Biochemist: The target is 2-pyrone-4,6-dicarboxylate hydrolase from Pseudomonadota, represented by this sequence: MSTTFEKTPGWLDWYQGPTKPSLTLPVGAVDAHCHVFGPGDEFPYAPERKYTPCDASKDQLFALRDHLGFARNVIVQATCHGKDNRALVDALIASNGKARGVATVGVNITTEEIQALHDAGVRGVRFNFVKRLVDFMPKADLEAIAAKIAPFGWHIVIYFEAPDLPESYCQIWCMAFRPLSLLIARLPACHL

The starting design is a minibinder of 64 residues: EYVATDVLVFNFSGRLLRRRRFVRPRRPGVEYRPGIEIHIFPRLGRIVVTIFPRPADSKHDDDD

The two are predicted to dock like this:
Amino acid sequence: MSTTFEKTPGWLDWYQGPTKPSLTLPVGAVDAHCHVFGPGDEFPYAPERKYTPCDASKDQLFALRDHLGFARNVIVQATCHGKDNRALVDALIASNGKARGVATVGVNITTEEIQALHDAGVRGVRFNFVKRLVDFMPKADLEAIAAKIAPFGWHIVIYFEAPDLPESYCQIWCMAFRPLSLLIARLPACHL
Amino acid sequence: EYVATDVLVFNFSGRLLRRRRFVRPRRPGVEYRPGIEIHIFPRLGRIVVTIFPRPADSKHDDDD
């Protein structure tokens, strides 16, 4: 199997030589949303991916964390890895408890698999509705996943752009979480 | 000129518990559109809504 990957044209390269910040962060500061990407020769990118990033290893992430003065990370599964959370898990284990994870999982995930992710440091799942990044998952699958992770106390992350939110997904989540229906109804009027 | 990120925290009855707004200088020549991220914490009974400016050319950025 080929492990050679080309970065999608127009996507950013790893930023070389970031400027040391002039401001010291508070003790215990957290970088609450970051990713690892591959490296592709170790953690292949998913065949169904809609882009190929530059490689961005856990060692690069942790060096950046330390350079910027963050004590901890929340590492979110990148869509280019699909449901293959091995790069995420590897980073969480290597962090020695300094990182927590947000995974992407399929509807057929077992309790044992959820427990293994939890033990590695995963504390949530992300549902991404941005069409340029992912294909939509059926609503029944989203509900089934939510039910499976609930006993573990995991949180749910929903990411979307307001014009792209499909009405059927919105109605299901709003019916299950009434405050979301009130918020979503207001979003076009808020314009930022 | 500035752009803003709003972080709104609700309970499951829909009551707004906290709102924080973070501003930063607008990057010159960059067009922005809103991104929305919702975090649902079932055991805490909290919903956190983040409304943030995404650069219009963000298709060249990381996936988040």

Where does it sit on the target?

Structural biologist: The binder's third strand pairs with the target strand running from Ile156 to Phe160, while hydrophobic side chains meet target Phe177, Leu180 and Leu183. Its acidic tail reaches toward target Tyr51, Thr79 and Arg126. All structures and outcomes here are computed predictions, and real binding may differ.

Biochemist: Call the best design so far the reference. What does the first step, Asp61Pro, do?

Structural biologist: It is predicted to improve binding and becomes the reference. In the binder's tail, Asp61 only grazes target Trp11, whereas proline rests against Trp11, Phe37 and Pro53. A nonpolar ring probably suits this aromatic patch better than a carboxylate does.

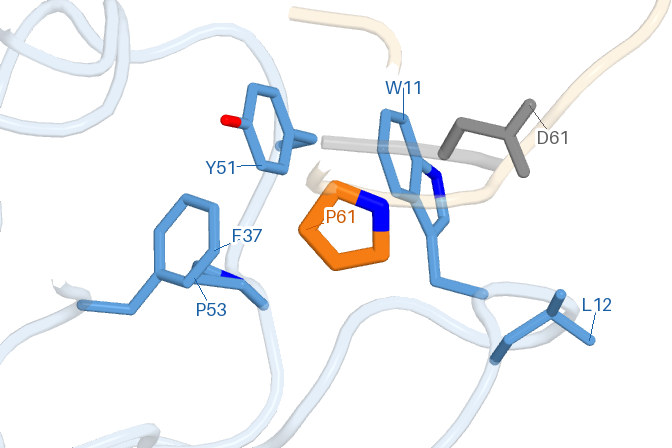
Asp61Pro is shown with the old side chain in gray, the new one in orange, and target residues including Trp11, Phe37 and Pro53 in blue. Dashes in these pictures mark polar contacts in a single prediction; a bond that most other predictions lack is treated as absent in the text.

Biochemist: What about Pro34Glu, in the third strand?

Structural biologist: It ranks about the same, so the reference stays. Either residue lies against target Ala162 and makes a backbone hydrogen bond with it, an interaction that seems indifferent to this swap.

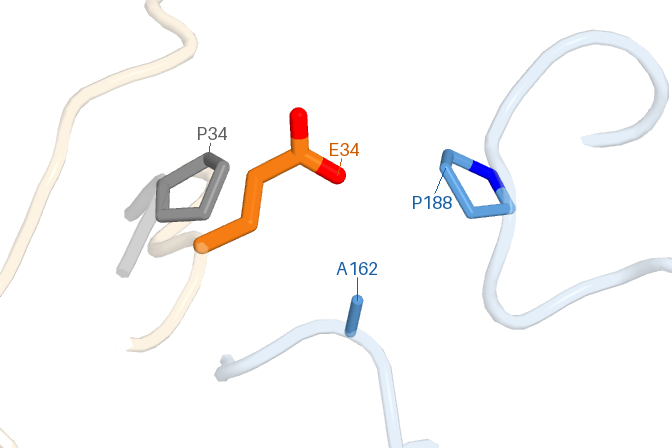
Pro34Glu is shown beside target Ala162 and Pro188.

Biochemist: And Arg54Gly/Lys59Ala?

Structural biologist: That is a large predicted loss. In the reference, binder Arg54 hydrogen bonds to target Tyr159 and forms a salt bridge with Glu161, while binder Lys59 lies along target Gly10 and Trp11 and pairs with the Leu12 backbone. The variant cannot be placed reliably, and neither mutation can be blamed individually.

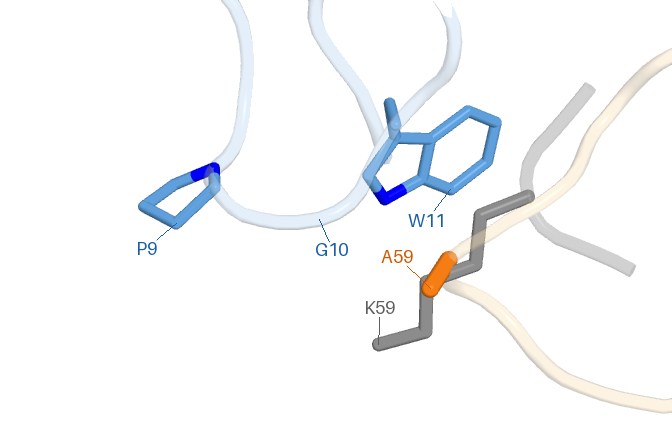
Lys59Ala is shown with target Pro9, Gly10 and Trp11.

Biochemist: How does Asp64Thr fare, at the tip of the tail?

Structural biologist: It comes out behind in the prediction. Aspartate makes a salt bridge with target Arg126 and hydrogen bonds to Tyr51 and Thr79. Threonine finds packing against target Trp11 and Phe37 but gives up those polar links, which appear to be worth more.

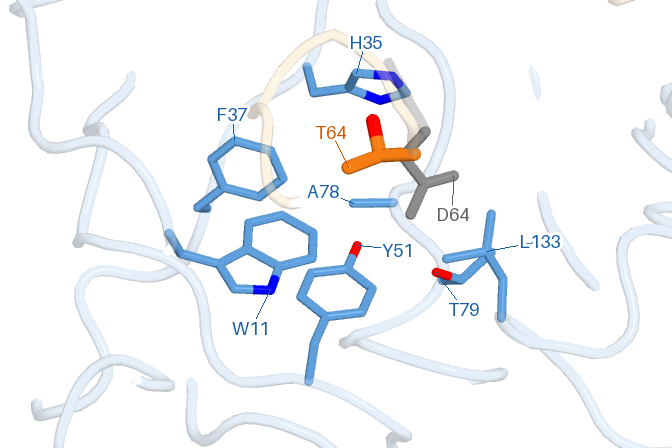
Asp64Thr is shown among target Trp11, His35, Phe37, Tyr51 and Thr79.

Biochemist: What happens with Pro42Asp?

Structural biologist: It ranks far worse, with no dependable bound arrangement. Binder Pro42, in the loop after the third strand, only brushes target Trp154 and His155, so contacts do not explain this. Proline may help hold the loop's shape.

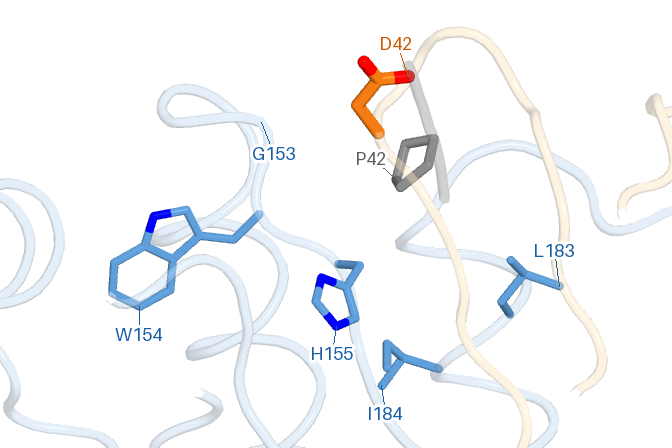
Pro42Asp is shown near target Gly153, Trp154 and His155.

Biochemist: And reversing a charge with Glu37Arg?

Structural biologist: That gives a predicted gain and is carried forward. Both residues, in the third strand, hydrogen bond to target His33 and touch Tyr159, but arginine trades packing against Val157 for packing against His33. Its longer reach may help, though the contact change is modest.

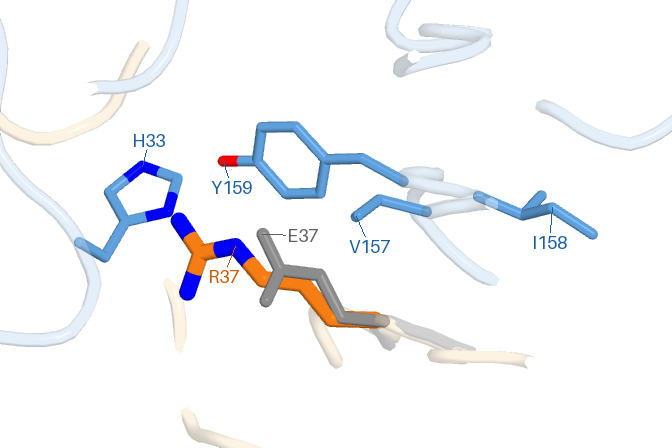
Glu37Arg is shown with target His33, Val157 and Tyr159.

Biochemist: What does Asp64Gly do?

Structural biologist: It is predicted to impair binding severely. Glycine stays only loosely near target His33, Arg126 and Tyr159, without the aspartate's salt bridge, hydrogen bonds or packing. The tail presumably loses an anchor and becomes more flexible too.

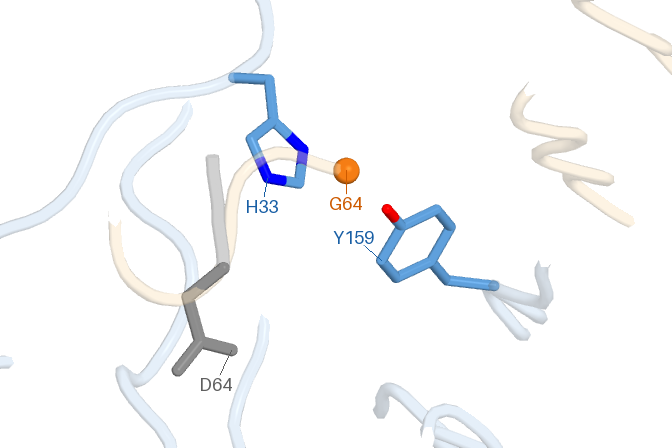
Asp64Gly is shown with target His33 and Tyr159.

Biochemist: How about Lys59Asp?

Structural biologist: It falls far behind in the prediction. Aspartate still touches target Gly10 and Trp11, but the backbone hydrogen bond with Leu12 disappears, and binder Pro61 loses contact with target Trp11 and Pro53. Another negative charge in an acidic tail may unsettle that whole stretch.

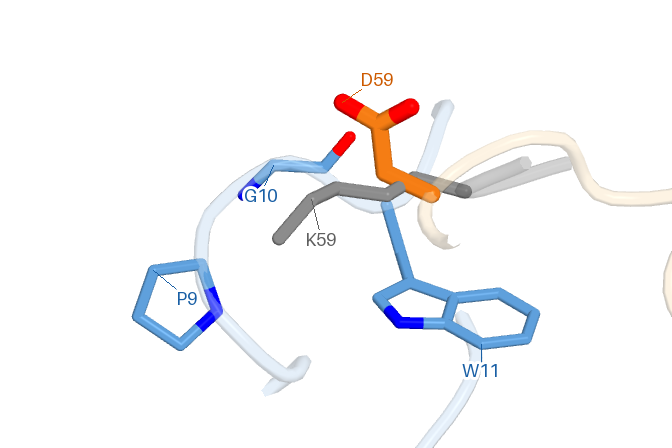
Lys59Asp is shown beside target Pro9, Gly10 and Trp11.

Biochemist: And Pro61Val?

Structural biologist: It ranks worse. Valine meets the same target residues, Trp11, Phe37 and Pro53, so the contacts offer no clear reason. Proline's ring shape or its restricted backbone may matter beyond simple hydrophobicity.

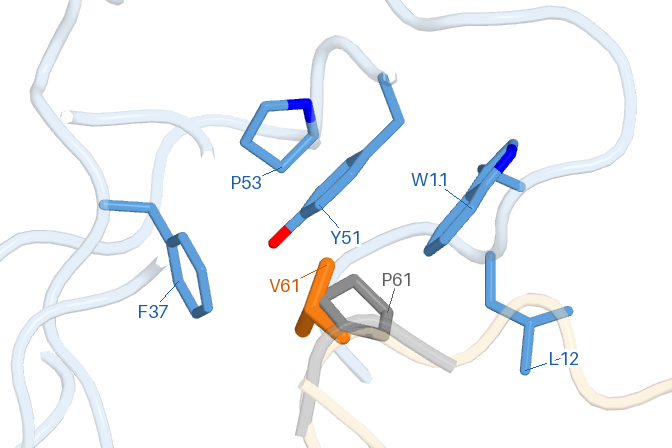
Pro61Val is shown with target Trp11, Phe37 and Pro53.

Biochemist: What comes of Arg33Gly?

Structural biologist: A large predicted loss. Binder Arg33 sits near the like-charged target Arg132, and glycine makes no lasting contact, so the result is not evident from the interface. Glycine favors strands poorly and might loosen the start of the third strand.

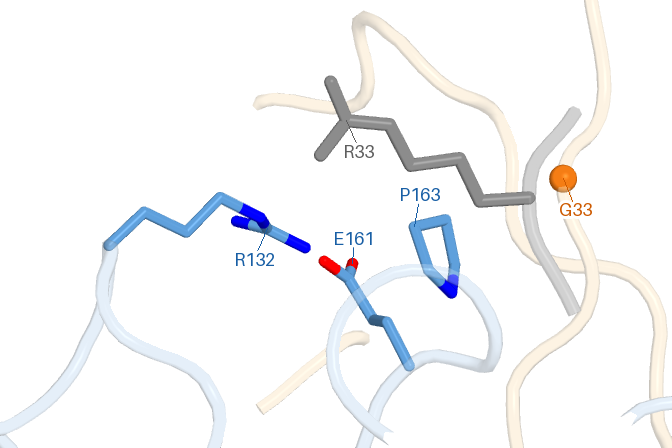
Arg33Gly is shown near target Arg132, Glu161 and Pro163.

Biochemist: How does Pro34Glu/Gly35Met compare?

Structural biologist: It comes out far ahead in the prediction, and both mutations enter the reference. Binder Glu34 keeps the contacts with target Ala162. Where glycine hardly reaches target Phe160 and Glu161, methionine packs against Tyr159 and Glu161, and binder Arg33 now meets target Pro163. Since Pro34Glu alone is neutral on an earlier reference, methionine covering the target strand is the likelier cause, although the two could cooperate.

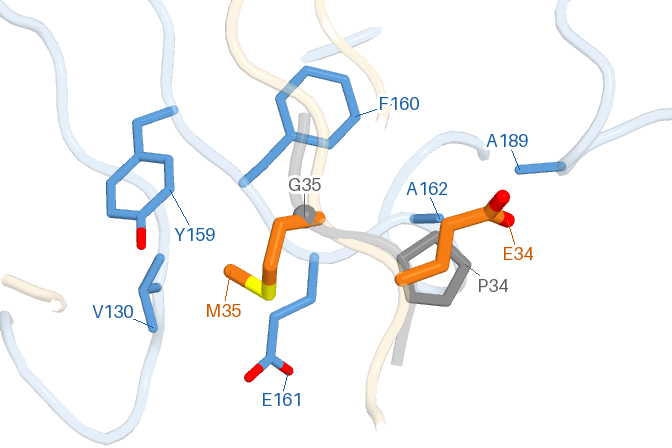
Pro34Glu/Gly35Met is shown with target Tyr159, Phe160, Glu161 and Ala162.

Biochemist: What about Pro61Asp on this reference?

Structural biologist: It is predicted to impair binding. Packing against target Trp11, Phe37 and Pro53 shrinks to a glancing touch on Trp11. Binder Asp63 gains a salt bridge with target Arg126, but that apparently does not compensate. The result mirrors the first step.

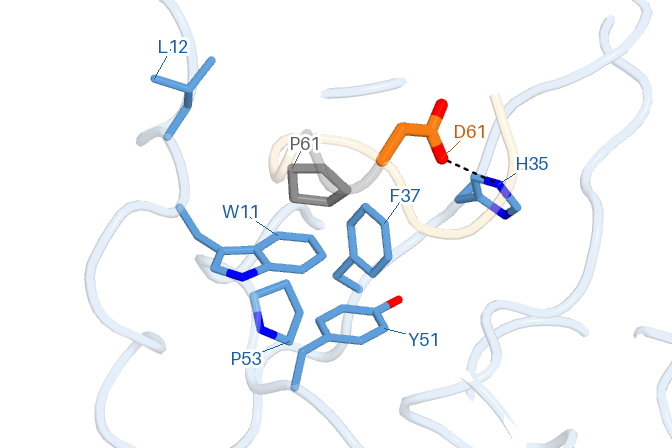
Pro61Asp is shown among target Trp11, Phe37, Tyr51 and Pro53.

Biochemist: And Ile40Val, in the third strand?

Structural biologist: The prediction is essentially unchanged, and isoleucine stays. The shorter valine no longer reaches target Phe177 but keeps the backbone hydrogen bond with Ile156, suggesting that this side-chain contact is dispensable.

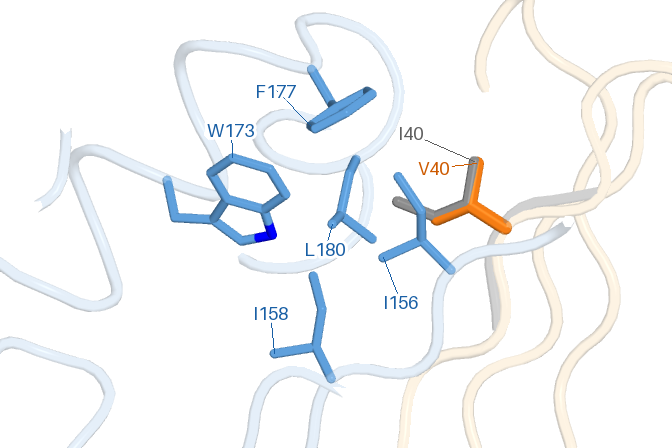
Ile40Val is shown with target Ile156, Ile158 and Phe177.

Biochemist: What does Gly14Val/Asp64Ser do?

Structural biologist: It ranks far worse, and its position on the target is uncertain. In the reference, binder Gly14 lies in a loop skimming target Pro179, Leu183 and Arg186, while binder Asp64 holds the polar site around target Arg126. Valine could strain the loop and serine could release the tail, but this step cannot separate them.

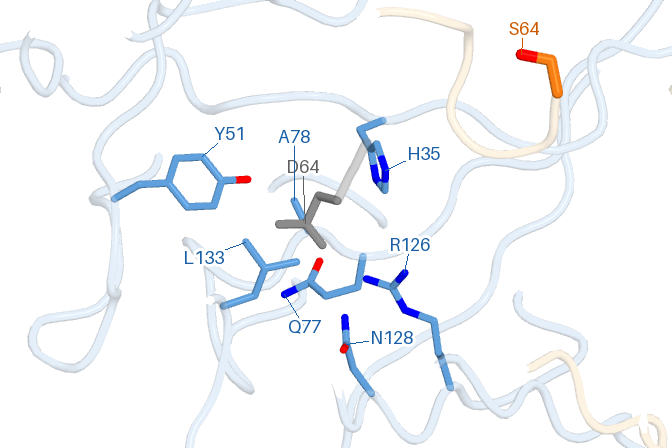
Asp64Ser is shown with target His35, Tyr51, Ala78 and Arg126.

Biochemist: How does Ile36Tyr fare?

Structural biologist: It comes out about level and is not kept. Tyrosine preserves the backbone pairing with target Phe160 and the packing against Phe160 and Ala162, and extends to Leu187 and Ala189. There seems to be room for a ring, but added contact brings no clear benefit.

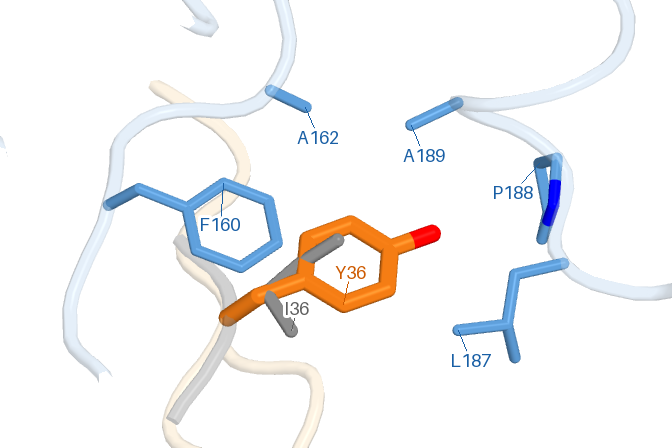
Ile36Tyr is shown beside target Phe160, Ala162, Leu187 and Ala189.

Biochemist: And His60Asn, in the tail?

Structural biologist: It makes little predicted difference, so histidine remains. Both side chains rest against target Leu12, which apparently does not require the histidine ring.

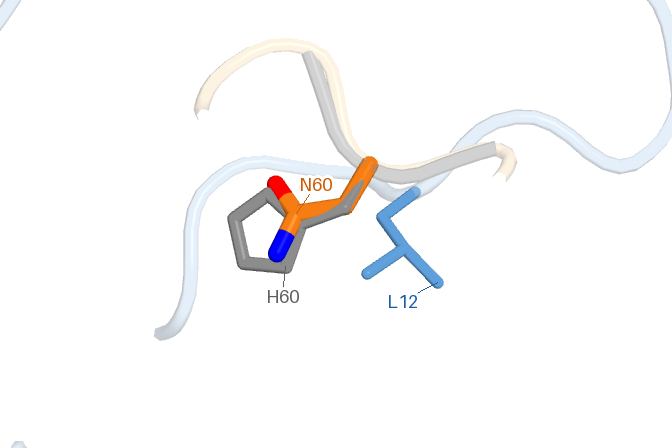
His60Asn is shown next to target Leu12.

Biochemist: What about Asp64Ser alone?

Structural biologist: That is a predicted loss. Serine makes only faint contact with target His35 and Arg126, losing the salt bridge and the hydrogen bonds to Tyr51 and Thr79. As with threonine, a hydroxyl seems a poor substitute for the carboxylate. The loss is smaller than with Gly14Val/Asp64Ser, suggesting that Gly14Val adds harm in that pair.

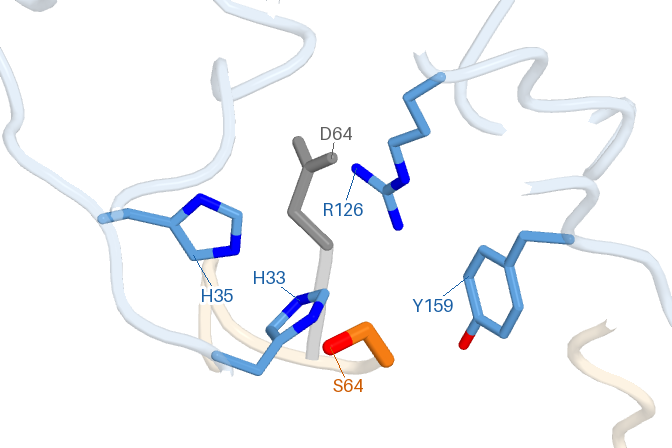
Asp64Ser is shown near target His33, His35, Arg126 and Tyr159.

Biochemist: Which design ranks best overall?

Structural biologist: The one carrying Pro34Glu/Gly35Met/Glu37Arg/Asp61Pro, which ranks far better than the start and has a confidently predicted interface. Its sequence is: EYVATDVLVFNFSGRLLRRRRFVRPRRPGVEYREMIRIHIFPRLGRIVVTIFPRPADSKHPDDD

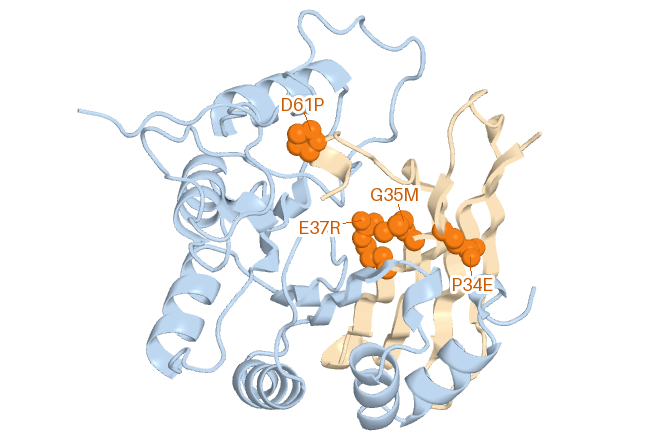
The whole final complex is shown with the target in pale blue, the binder in pale orange, and side chains that differ from the start as orange spheres.

Biochemist: So what does this target want from a binder?

Structural biologist: The predictions favor a paired strand and an anchored tail. Binder positions 34, 36, 38 and 40 make backbone hydrogen bonds with target Ala162, Phe160, Ile158 and Ile156, with some side-chain freedom at 34, 36 and 40. Long side chains are favored at 35 and 37, where methionine and arginine flank target Tyr159. Binder Phe10, Ile38, Ile47, Val49 and Ile51 cover the hydrophobic surface around target Leu180, Leu183 and Leu187, though no step varies them.

In the tail, the predictions favor lysine at 59 along target Gly10 to Leu12, proline at 61 against target Trp11, Phe37 and Pro53, and aspartate at 64 beside target Arg126, while 60 accepts histidine or asparagine. They argue against aspartate at binder positions 42, 59 or 61, valine at 61, glycine in place of Arg33, and small neutral residues at 64. Binder Gly14 and Arg54 are prudent to keep, although the evidence for both comes only from paired mutations.